# Nanobody mutations at the helical surface of a bacterial four-helix bundle

The target is a bacterial four-helix bundle protein. The site runs across its helices, where acidic and basic side chains lie among aromatic and aliphatic ones. The binder is a nanobody, numbered sequentially along its chain.

Target sequence: MGKIKSYEDLFVFQKADDLAVRIYEVTTAFPKHELYGLVSQMRRAAVSVPSNIVEGFTSHTRKEYVHFLRIAWGSLAELEYQIKFSKRIGYLKEKKVIDELVERTTEIGKMLNGLISKLKTSN

Starting nanobody: QVQLQESGGGLVQAGGSLRLSCVASGRTSSIYAMVWFRQAPGKERKFVAAIRSRGTSYAESVKGRFTISRDNAKNTVHLQMNSLKPEDTAVYYCHSITWRGGGEYWGKGTQVTVSS

The predicted pose of the binder on its target:
Amino acid sequence: MGKIKSYEDLFVFQKADDLAVRIYEVTTAFPKHELYGLVSQMRRAAVSVPSNIVEGFTSHTRKEYVHFLRIAWGSLAELEYQIKFSKRIGYLKEKKVIDELVERTTEIGKMLNGLISKLKTSN
Amino acid sequence: QVQLQESGGGLVQAGGSLRLSCVASGRTSSIYAMVWFRQAPGKERKFVAAIRSRGTSYAESVKGRFTISRDNAKNTVHLQMNSLKPEDTAVYYCHSITWRGGGEYWGKGTQVTVSS
């Protein structure tokens, strides 16, 4: 275990990365007619979260880092809405899967807010 | 701006093995993850396996039988398929996920047919 040297060492990135793959898995079961609709939108939102974390981490200033983390947070919020919407219209049926996805989005959101708060108050 | 070409499909008897390859070209540095999907006749595309810098993921139906791997020097992803079953019969598609979620790129697919 060493000092953070790459975005891959950030726990928030690891969690967001794993969630994105999980969304690809879960949305495989959605109706075929949603492939270019809701499925596409959910997968885009899911990948946008870790992508913006990477963009922020590799930026040159703390202000830019916070900016991209807020974009990641927005993409996460969009994904959380889409998960709940998928439950409401019957595409996600298993309570255990729904609870898992909601818990993971909540956890990542808390981690993003914590990181943003640290960056705004540090030195 | 990523091009993907699958190869290695074919006809194989149940219990046999095949190794699929997907060669990426173009802006390969933008690739975040490589994914295999498959599509059986009359069915939708289904997730099979994914590889990214942090590791691999597998659909439950293929865990223990399929292994995804990457050769970064050749921009190639492989899917080693062992203990093949008739239900593995499908067109297998390589799919790339690019950073920022903007680009979705697909290969043309390679047919895998598993006879009993």
């Amino acid at each position: 275990m060493g000092k953070i040297k790459s975005y891959e060492d950030l726990f928030v990135f690891q969690k967001a990365d794993d969630l994105a793959v999980r969304i690809y898995e879960v949305t495989t079961a959605f109706p075929k007619h949603e492939l270019y609709g809701l499925v596409s939108q959910m997968r885009r939102a899911a990948v946008s979260v870790p992508s913006n974390i990477v963009e922020g981490f590799t930026s040159h200033t703390r202000k830019e880092y916070v900016h991209f983390l807020r974009i990641a947070w927005g993409s996460l919020a969009e994904l959380e809405y889409q998960i709940k919407f998928s439950k409401r219209i019957g595409y996600l049926k298993e309570k255990k899967v729904i609870d898992e996805l909601v818990e993971r989005t909540t956890e990542i959101g808390k981690m993003l807010n914590g990181l943003i708060s640290k960056l705004k108050t540090s030195n | 701006q990523v091009q993907l070409q699958e190869s290695g499909g074919g006809l194989v008897q149940a219990g046999g093995s095949l190794r699929l390859s997907c060669v990426a070209s173009g802006r390969t540095s933008s690739i975040y993850a490589m994914v295999w999907f498959r599509q059986a006749p009359g069915k939708e595309r289904k997730f099979v396996a994914a590889i990214r810098s942090r590791g691999t993921s597998y659909a439950e139906s293929v865990k223990g039988r399929f292994t995804i791997s990457r050769d970064n020097a050749k921009n190639t992803v492989h899917l080693q398929m062992n203990s093949l079953k008739p239900e593995d019969t499908a067109v297998y598609y390589c799919h790339s996920i690019t950073w920022r979620g903007g680009g979705e790129y697909w290969g043309k697919g390679t047919q895998v047919t598993v006879s009993s």

All structures and binding changes here are computational predictions, unconfirmed by measurement. Each trial mutates the baseline, the best design so far.

## The CDR loops along target D17 and S51

Trial 1 makes R54G/R100Y. In CDR2, R54 packs on target F13 and Q14 and forms salt bridges with D17 and D18; in CDR3, R100 contacts target S51 and pairs with E55. All told, the variant is predicted to bind more strongly and becomes the baseline. Y100 keeps the S51 contacts, hydrogen-bonds to target E55, packs on N52 and adds a backbone hydrogen bond to S48, while G54 only grazes D17. The lost salt bridges appear dispensable, though neither mutation can be credited alone.

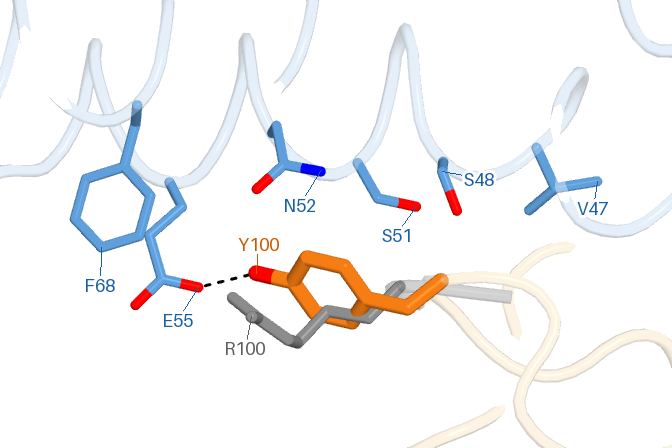
R100Y near target S48, S51, N52 and E55, with the old side chain gray, the new one orange and target residues blue. In every panel, a dashed line is a polar contact in that particular model; the description keeps to bonds found in a majority of the models.

Trial 2 makes G54N, replacing the glycine that skims target D17. Predicted binding comes out about equal to the baseline, which stands. N54 packs on target F13, Q14 and D17 and hydrogen-bonds to D17 and D18. These bonds may only repay the cost of stripping water from the polar groups.

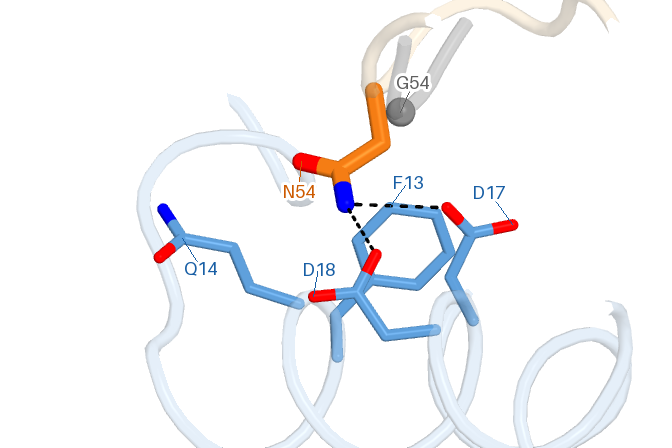
G54N beside target F13, Q14, D17 and D18.

Trial 3 makes Y32G/S53A/G101T. In CDR1, Y32 hydrogen-bonds to target D17 and packs on V47 and P50; binder S53 lies against target E8, and G101 makes a backbone hydrogen bond to target R44. Once these mutations are made, the binder is expected to grip far more loosely. No reliable pose emerges. Losing a ring that links polar and nonpolar patches is one plausible cause.

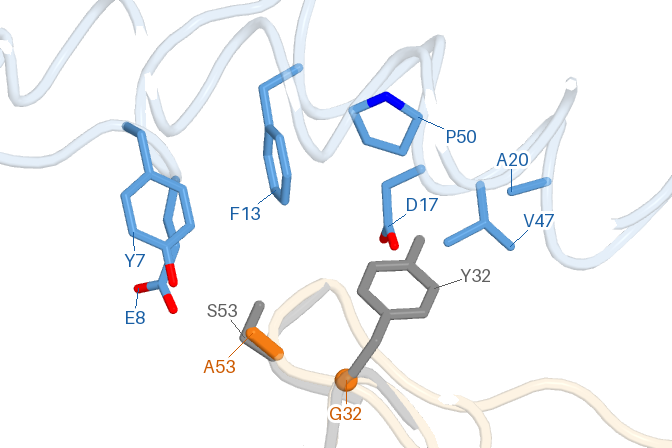
Y32G/S53A overlaid on the baseline pose, near target E8, D17, V47 and P50.

Trial 4 makes G54S/W99L/Y100S. G54 brushes target D17, W99 rests on target S51 and V54, and Y100 spans target S48, S51, N52 and E55. The modelled complex seems far more loosely bound, and the nanobody's placement is uncertain. Shrinking adjacent aromatics probably leaves too little to cover this helix.

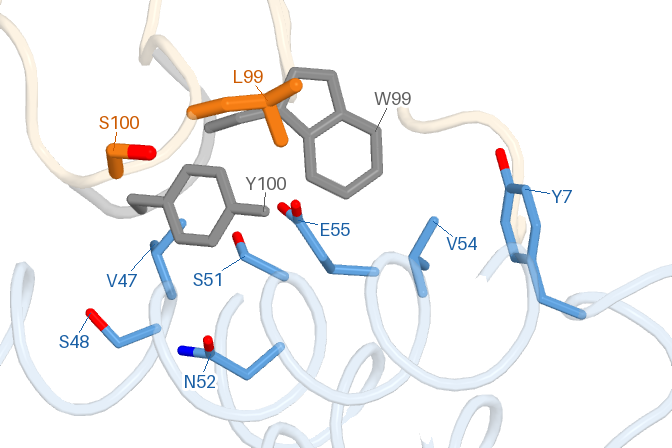
W99L/Y100S overlaid on the baseline pose, near target S51, N52, V54 and E55.

Trial 5 makes R52G/Y100W/G101S. R52 packs on target D17 and V21 and forms salt bridges with D17 and D18, while binder Y100 and G101 bond to target E55 and R44, respectively. This combination is predicted to disfavor binding heavily and yields no dependable pose. Removing the charge opposite the aspartates could be responsible, as could either CDR3 mutation.

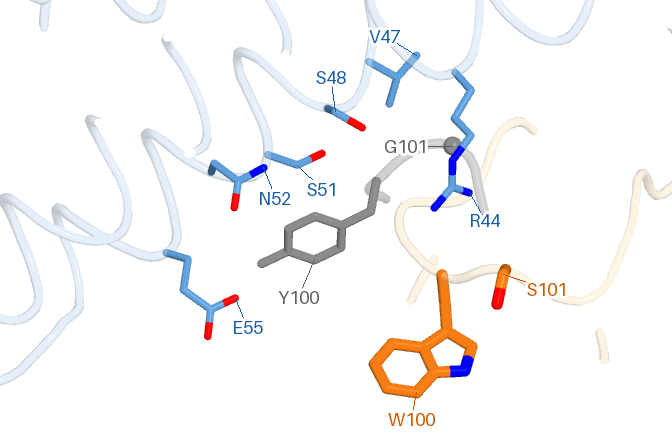
Y100W/G101S overlaid on the baseline pose, near target R44, S51 and E55.

Trial 6 makes Y32H/Y58T/Y100L. Y32 and Y100 hydrogen-bond to target D17 and E55, respectively, whereas Y58 in CDR2 has no lasting contact. Overall, the variant is computed to bind far more weakly, with no settled orientation. Histidine is shorter than tyrosine and leucine has no polar tip, so both bonds may be lost.

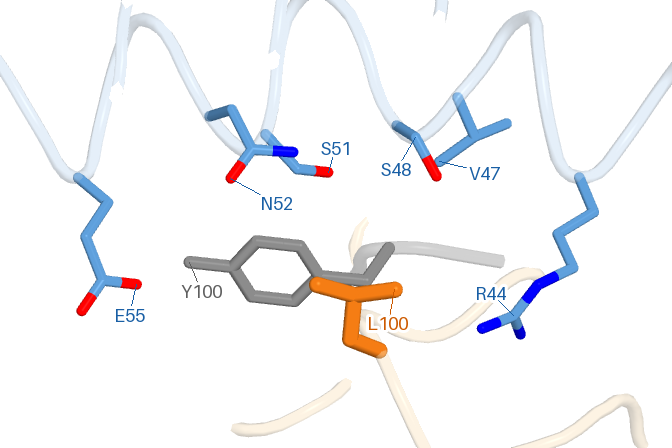
Y100L overlaid on the baseline pose, near target S51, N52 and E55.

## Positions facing target E8, Y24 and R44

Trial 7 makes S53A/H95Y. S53 packs on target E8, and H95 in CDR3 only just reaches target Y24. Predicted binding is about level with the baseline, which is retained. A53 packs on target Y7 and E8, and Y95 on Y24, without evident benefit. This tolerance suggests that the loss in trial 3 owes more to Y32G or G101T than to S53A.

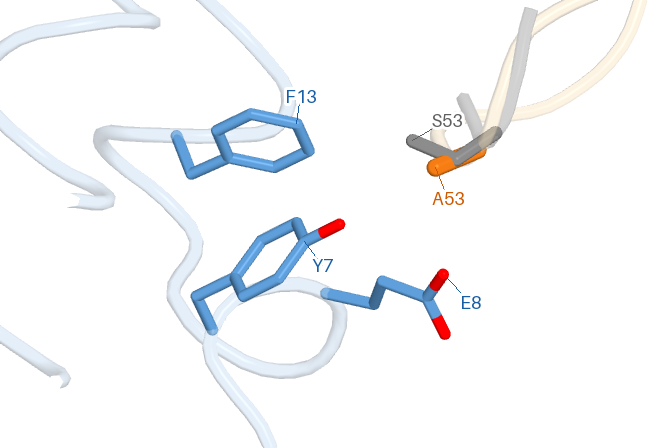
S53A beside target Y7, E8 and F13.

Trial 8 makes G54N/H95I/G101D. G54 and H95 lightly touch target D17 and Y24, respectively, and the G101 backbone bonds to target R44. With these mutations, the binder is expected to grip far more tightly, and the variant becomes the baseline.

N54 packs on target F13 and Q14 and hydrogen-bonds to D17, but I95 makes no persistent contact and D101 only grazes target R44. Elsewhere, binder Y32 gains contact with target A20, F37 with T28, and the G102 backbone with Y24, while binder S53, I97 and Y100 lose some contacts. Because G54N alone is neutral, the gain probably requires at least one other mutation. Aspartate may complement target R43 and R44 at a distance, or CDR3 may settle differently; the contacts do not decide the matter.

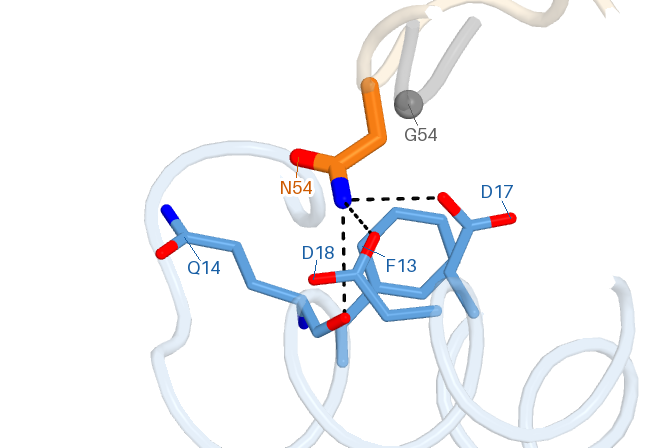
G54N with target F13, Q14, D17 and D18.

Trial 9 makes R52P/Y58W/Y100M. R52 pairs with target D17 and D18, Y58 skims target E25, and Y100 holds target S51 and E55. The complex is predicted to be much more loosely bound, and its geometry is unreliable. Proline removes the charge and may distort CDR2, while methionine cannot donate a side-chain hydrogen bond to E55.

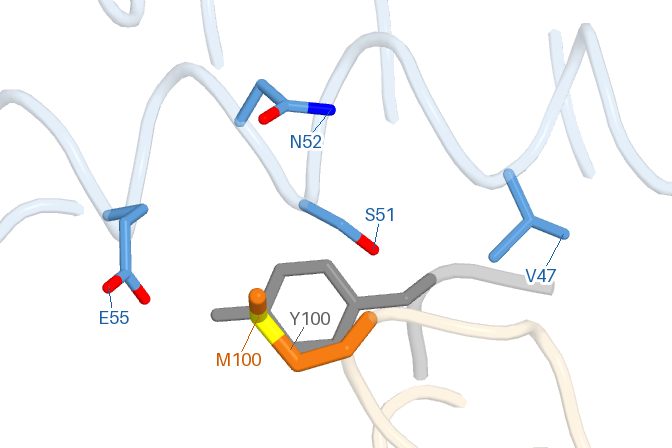
Y100M near target V47, S51, N52 and E55.

Trial 10 makes R52N/A59N/Y100L. R52 and Y100 again start from their contacts with the target aspartates and E55, and A59 in CDR2 sits at the edge of target E25. In the prediction, these mutations strongly disfavor binding and leave no convincing pose. Asparagine is polar but lacks arginine's reach and charge, although the accompanying mutations prevent a firm attribution.

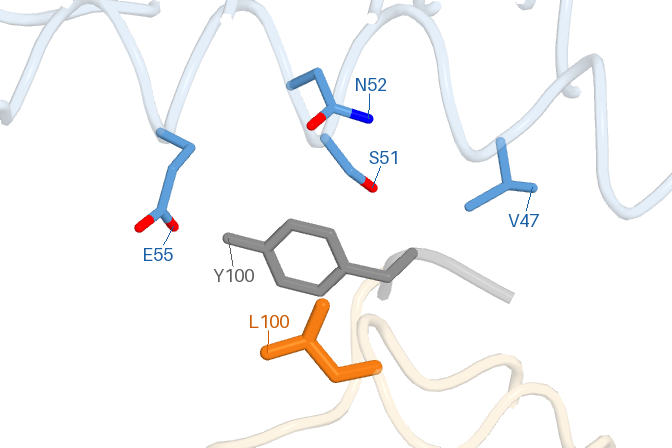
Y100L superposed on the baseline pose, with target V47, S51, N52 and E55.

Trial 11 makes A50M/E104Y. A50 in CDR2 has marginal contact with target V21; E104 in CDR3 packs on target Y24 and forms a salt bridge with R43. Taken together, the mutations are predicted to weaken binding greatly, and the pose is unresolved. Tyrosine gives up the charge pair, and methionine may crowd the interface.

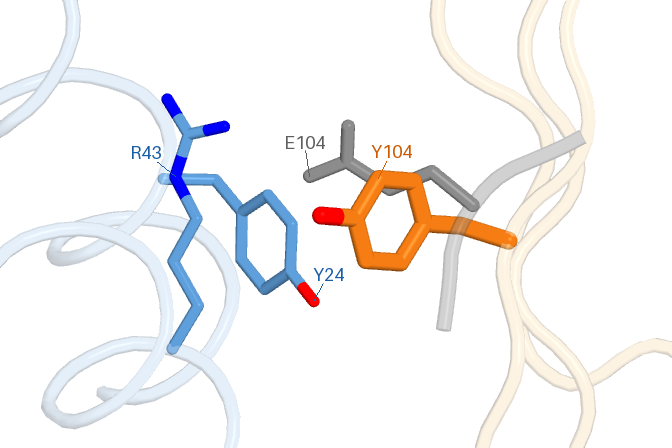
E104Y overlaid on the baseline pose, beside target Y24 and R43.

## CDR3 and the flanking loops

Trial 12 makes Y100G/E104I, replacing the side chains that bond to target E55 and R43. Computed binding comes out far weaker than the baseline. The nanobody adopts a different pose, with the G100 backbone bonded to target D17 and I104 against target L10, F13 and Q14. The two original side chains may therefore help to position CDR3.

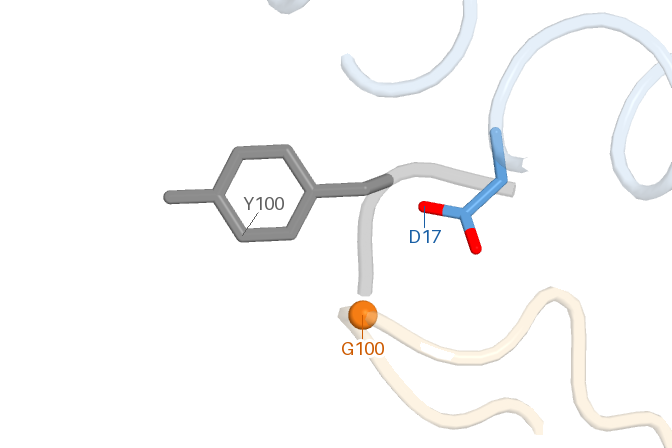
Y100G near target D17, with the old binder laid onto the new pose.

Trial 13 makes I97F/Y100S. I97 packs on target Y24, and Y100 on target S51 while bonding to E55. Once both are replaced, the expected grip is far looser, and no trustworthy arrangement appears. Serine retains a hydroxyl but is probably too short to reach E55, and phenylalanine may fit poorly beside Y24.

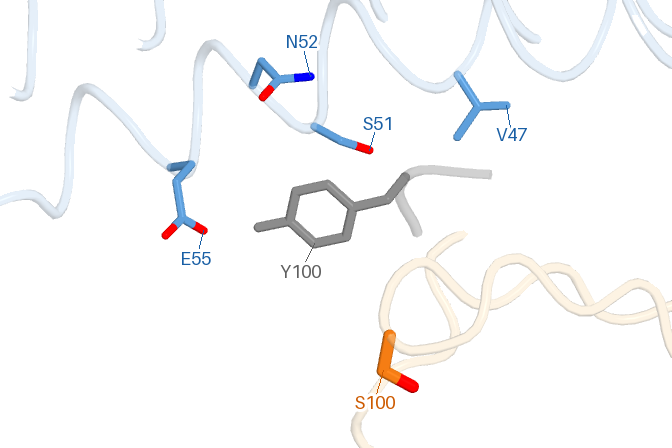
Y100S overlaid on the baseline pose, near target V47, S51, N52 and E55.

Trial 14 makes T98Q/D101Y/G102R. T98 and D101 lightly touch target V47 and R44, respectively, and the G102 backbone bonds to target Y24. The modelled complex seems more loosely bound. Q98 remains marginal and R102 loses the backbone bond, although Y101 packs on target Y24, R43, R44 and V47, and binder F37 and E104 gain contacts with Y24. Trading a negative charge for a positive one near two target arginines may outweigh the added packing.

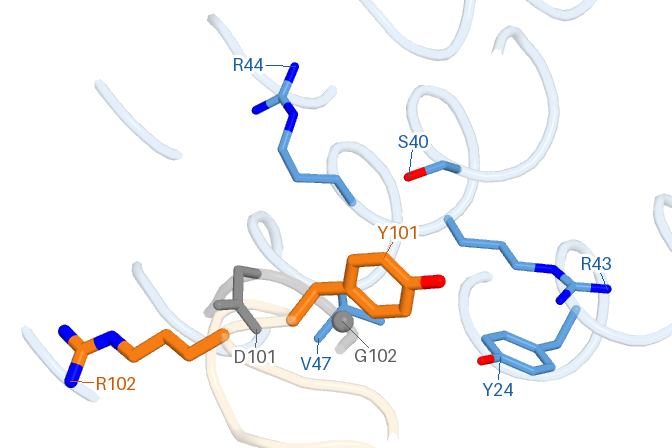
D101Y/G102R near target Y24, R43, R44 and V47.

Trial 15 makes Y32A/Y100F. Y32 hydrogen-bonds to target D17, including its backbone, and packs on D17, A20, V47 and P50; Y100 bonds to target E55. The pair is predicted to disfavor binding sharply, with no credible pose. Phenylalanine lacks only the hydroxyl, but the simultaneous loss of the Y32 ring could account for the result.

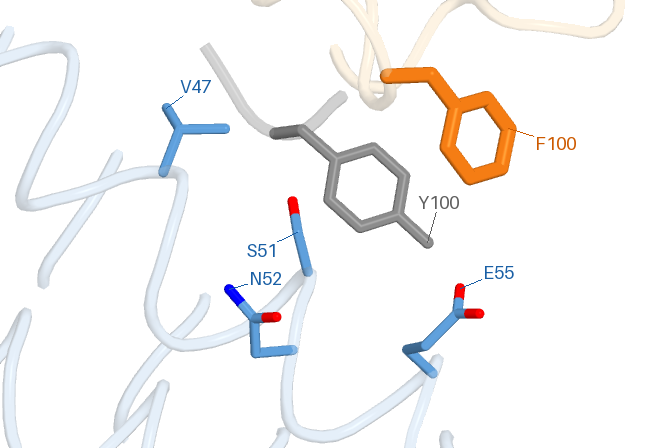
Y100F overlaid on the baseline pose, near target V47, S51, N52 and E55.

Trial 16 makes N54V. N54 packs on target F13 and Q14 and hydrogen-bonds to D17. All told, the variant is predicted to bind more strongly and is carried forward. Binder V54 packs on target E8, F13 and D17, and binder W99 gains contact with F13, while Y32 loses target A20. Compact nonpolar packing around F13 appears to serve better than additional polar bonds to the aspartates.

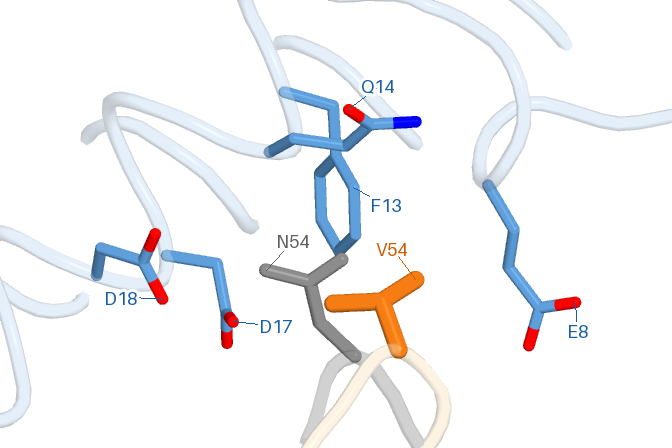
N54V among target E8, F13, Q14, D17 and D18.

## The interface as a whole

The best design, from trial 16, carries R54V/H95I/R100Y/G101D relative to the start. It is predicted to bind far more strongly than the starting nanobody, with a confidently modelled interface.

Final nanobody: QVQLQESGGGLVQAGGSLRLSCVASGRTSSIYAMVWFRQAPGKERKFVAAIRSVGTSYAESVKGRFTISRDNAKNTVHLQMNSLKPEDTAVYYCISITWYDGGEYWGKGTQVTVSS

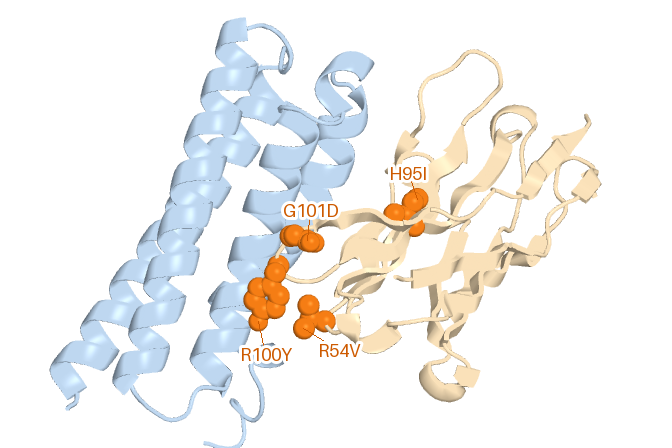
The final complex, with the target pale blue, the binder pale orange and side chains that differ from the start as orange spheres.

The predictions favor a binder that meets target D17 and D18 with arginine at position 52 and links D17 to V47 and P50 with tyrosine at 32. Position 54 favors a small hydrophobic side chain against target F13, which binder W99 also covers along with target S51 and V54. Tyrosine at 100 supplies both packing on S51 and a donor long enough to reach E55. Binder I97, the G102 backbone and E104 engage target Y24, with E104 also pairing with R43, while framework F37 and F47 cover target T28, V21 and E25. Isoleucine at 95 and aspartate at 101 are favored as part of a combination.

The predictions argue against shrinking the binder's aromatics at 32, 99 and 100, removing the charges at 52 and 104, or making CDR3 more positive near target R43 and R44. These cautions rest on combined mutations, so individual contributions remain uncertain. Added contacts alone do not reliably improve predicted binding to this target.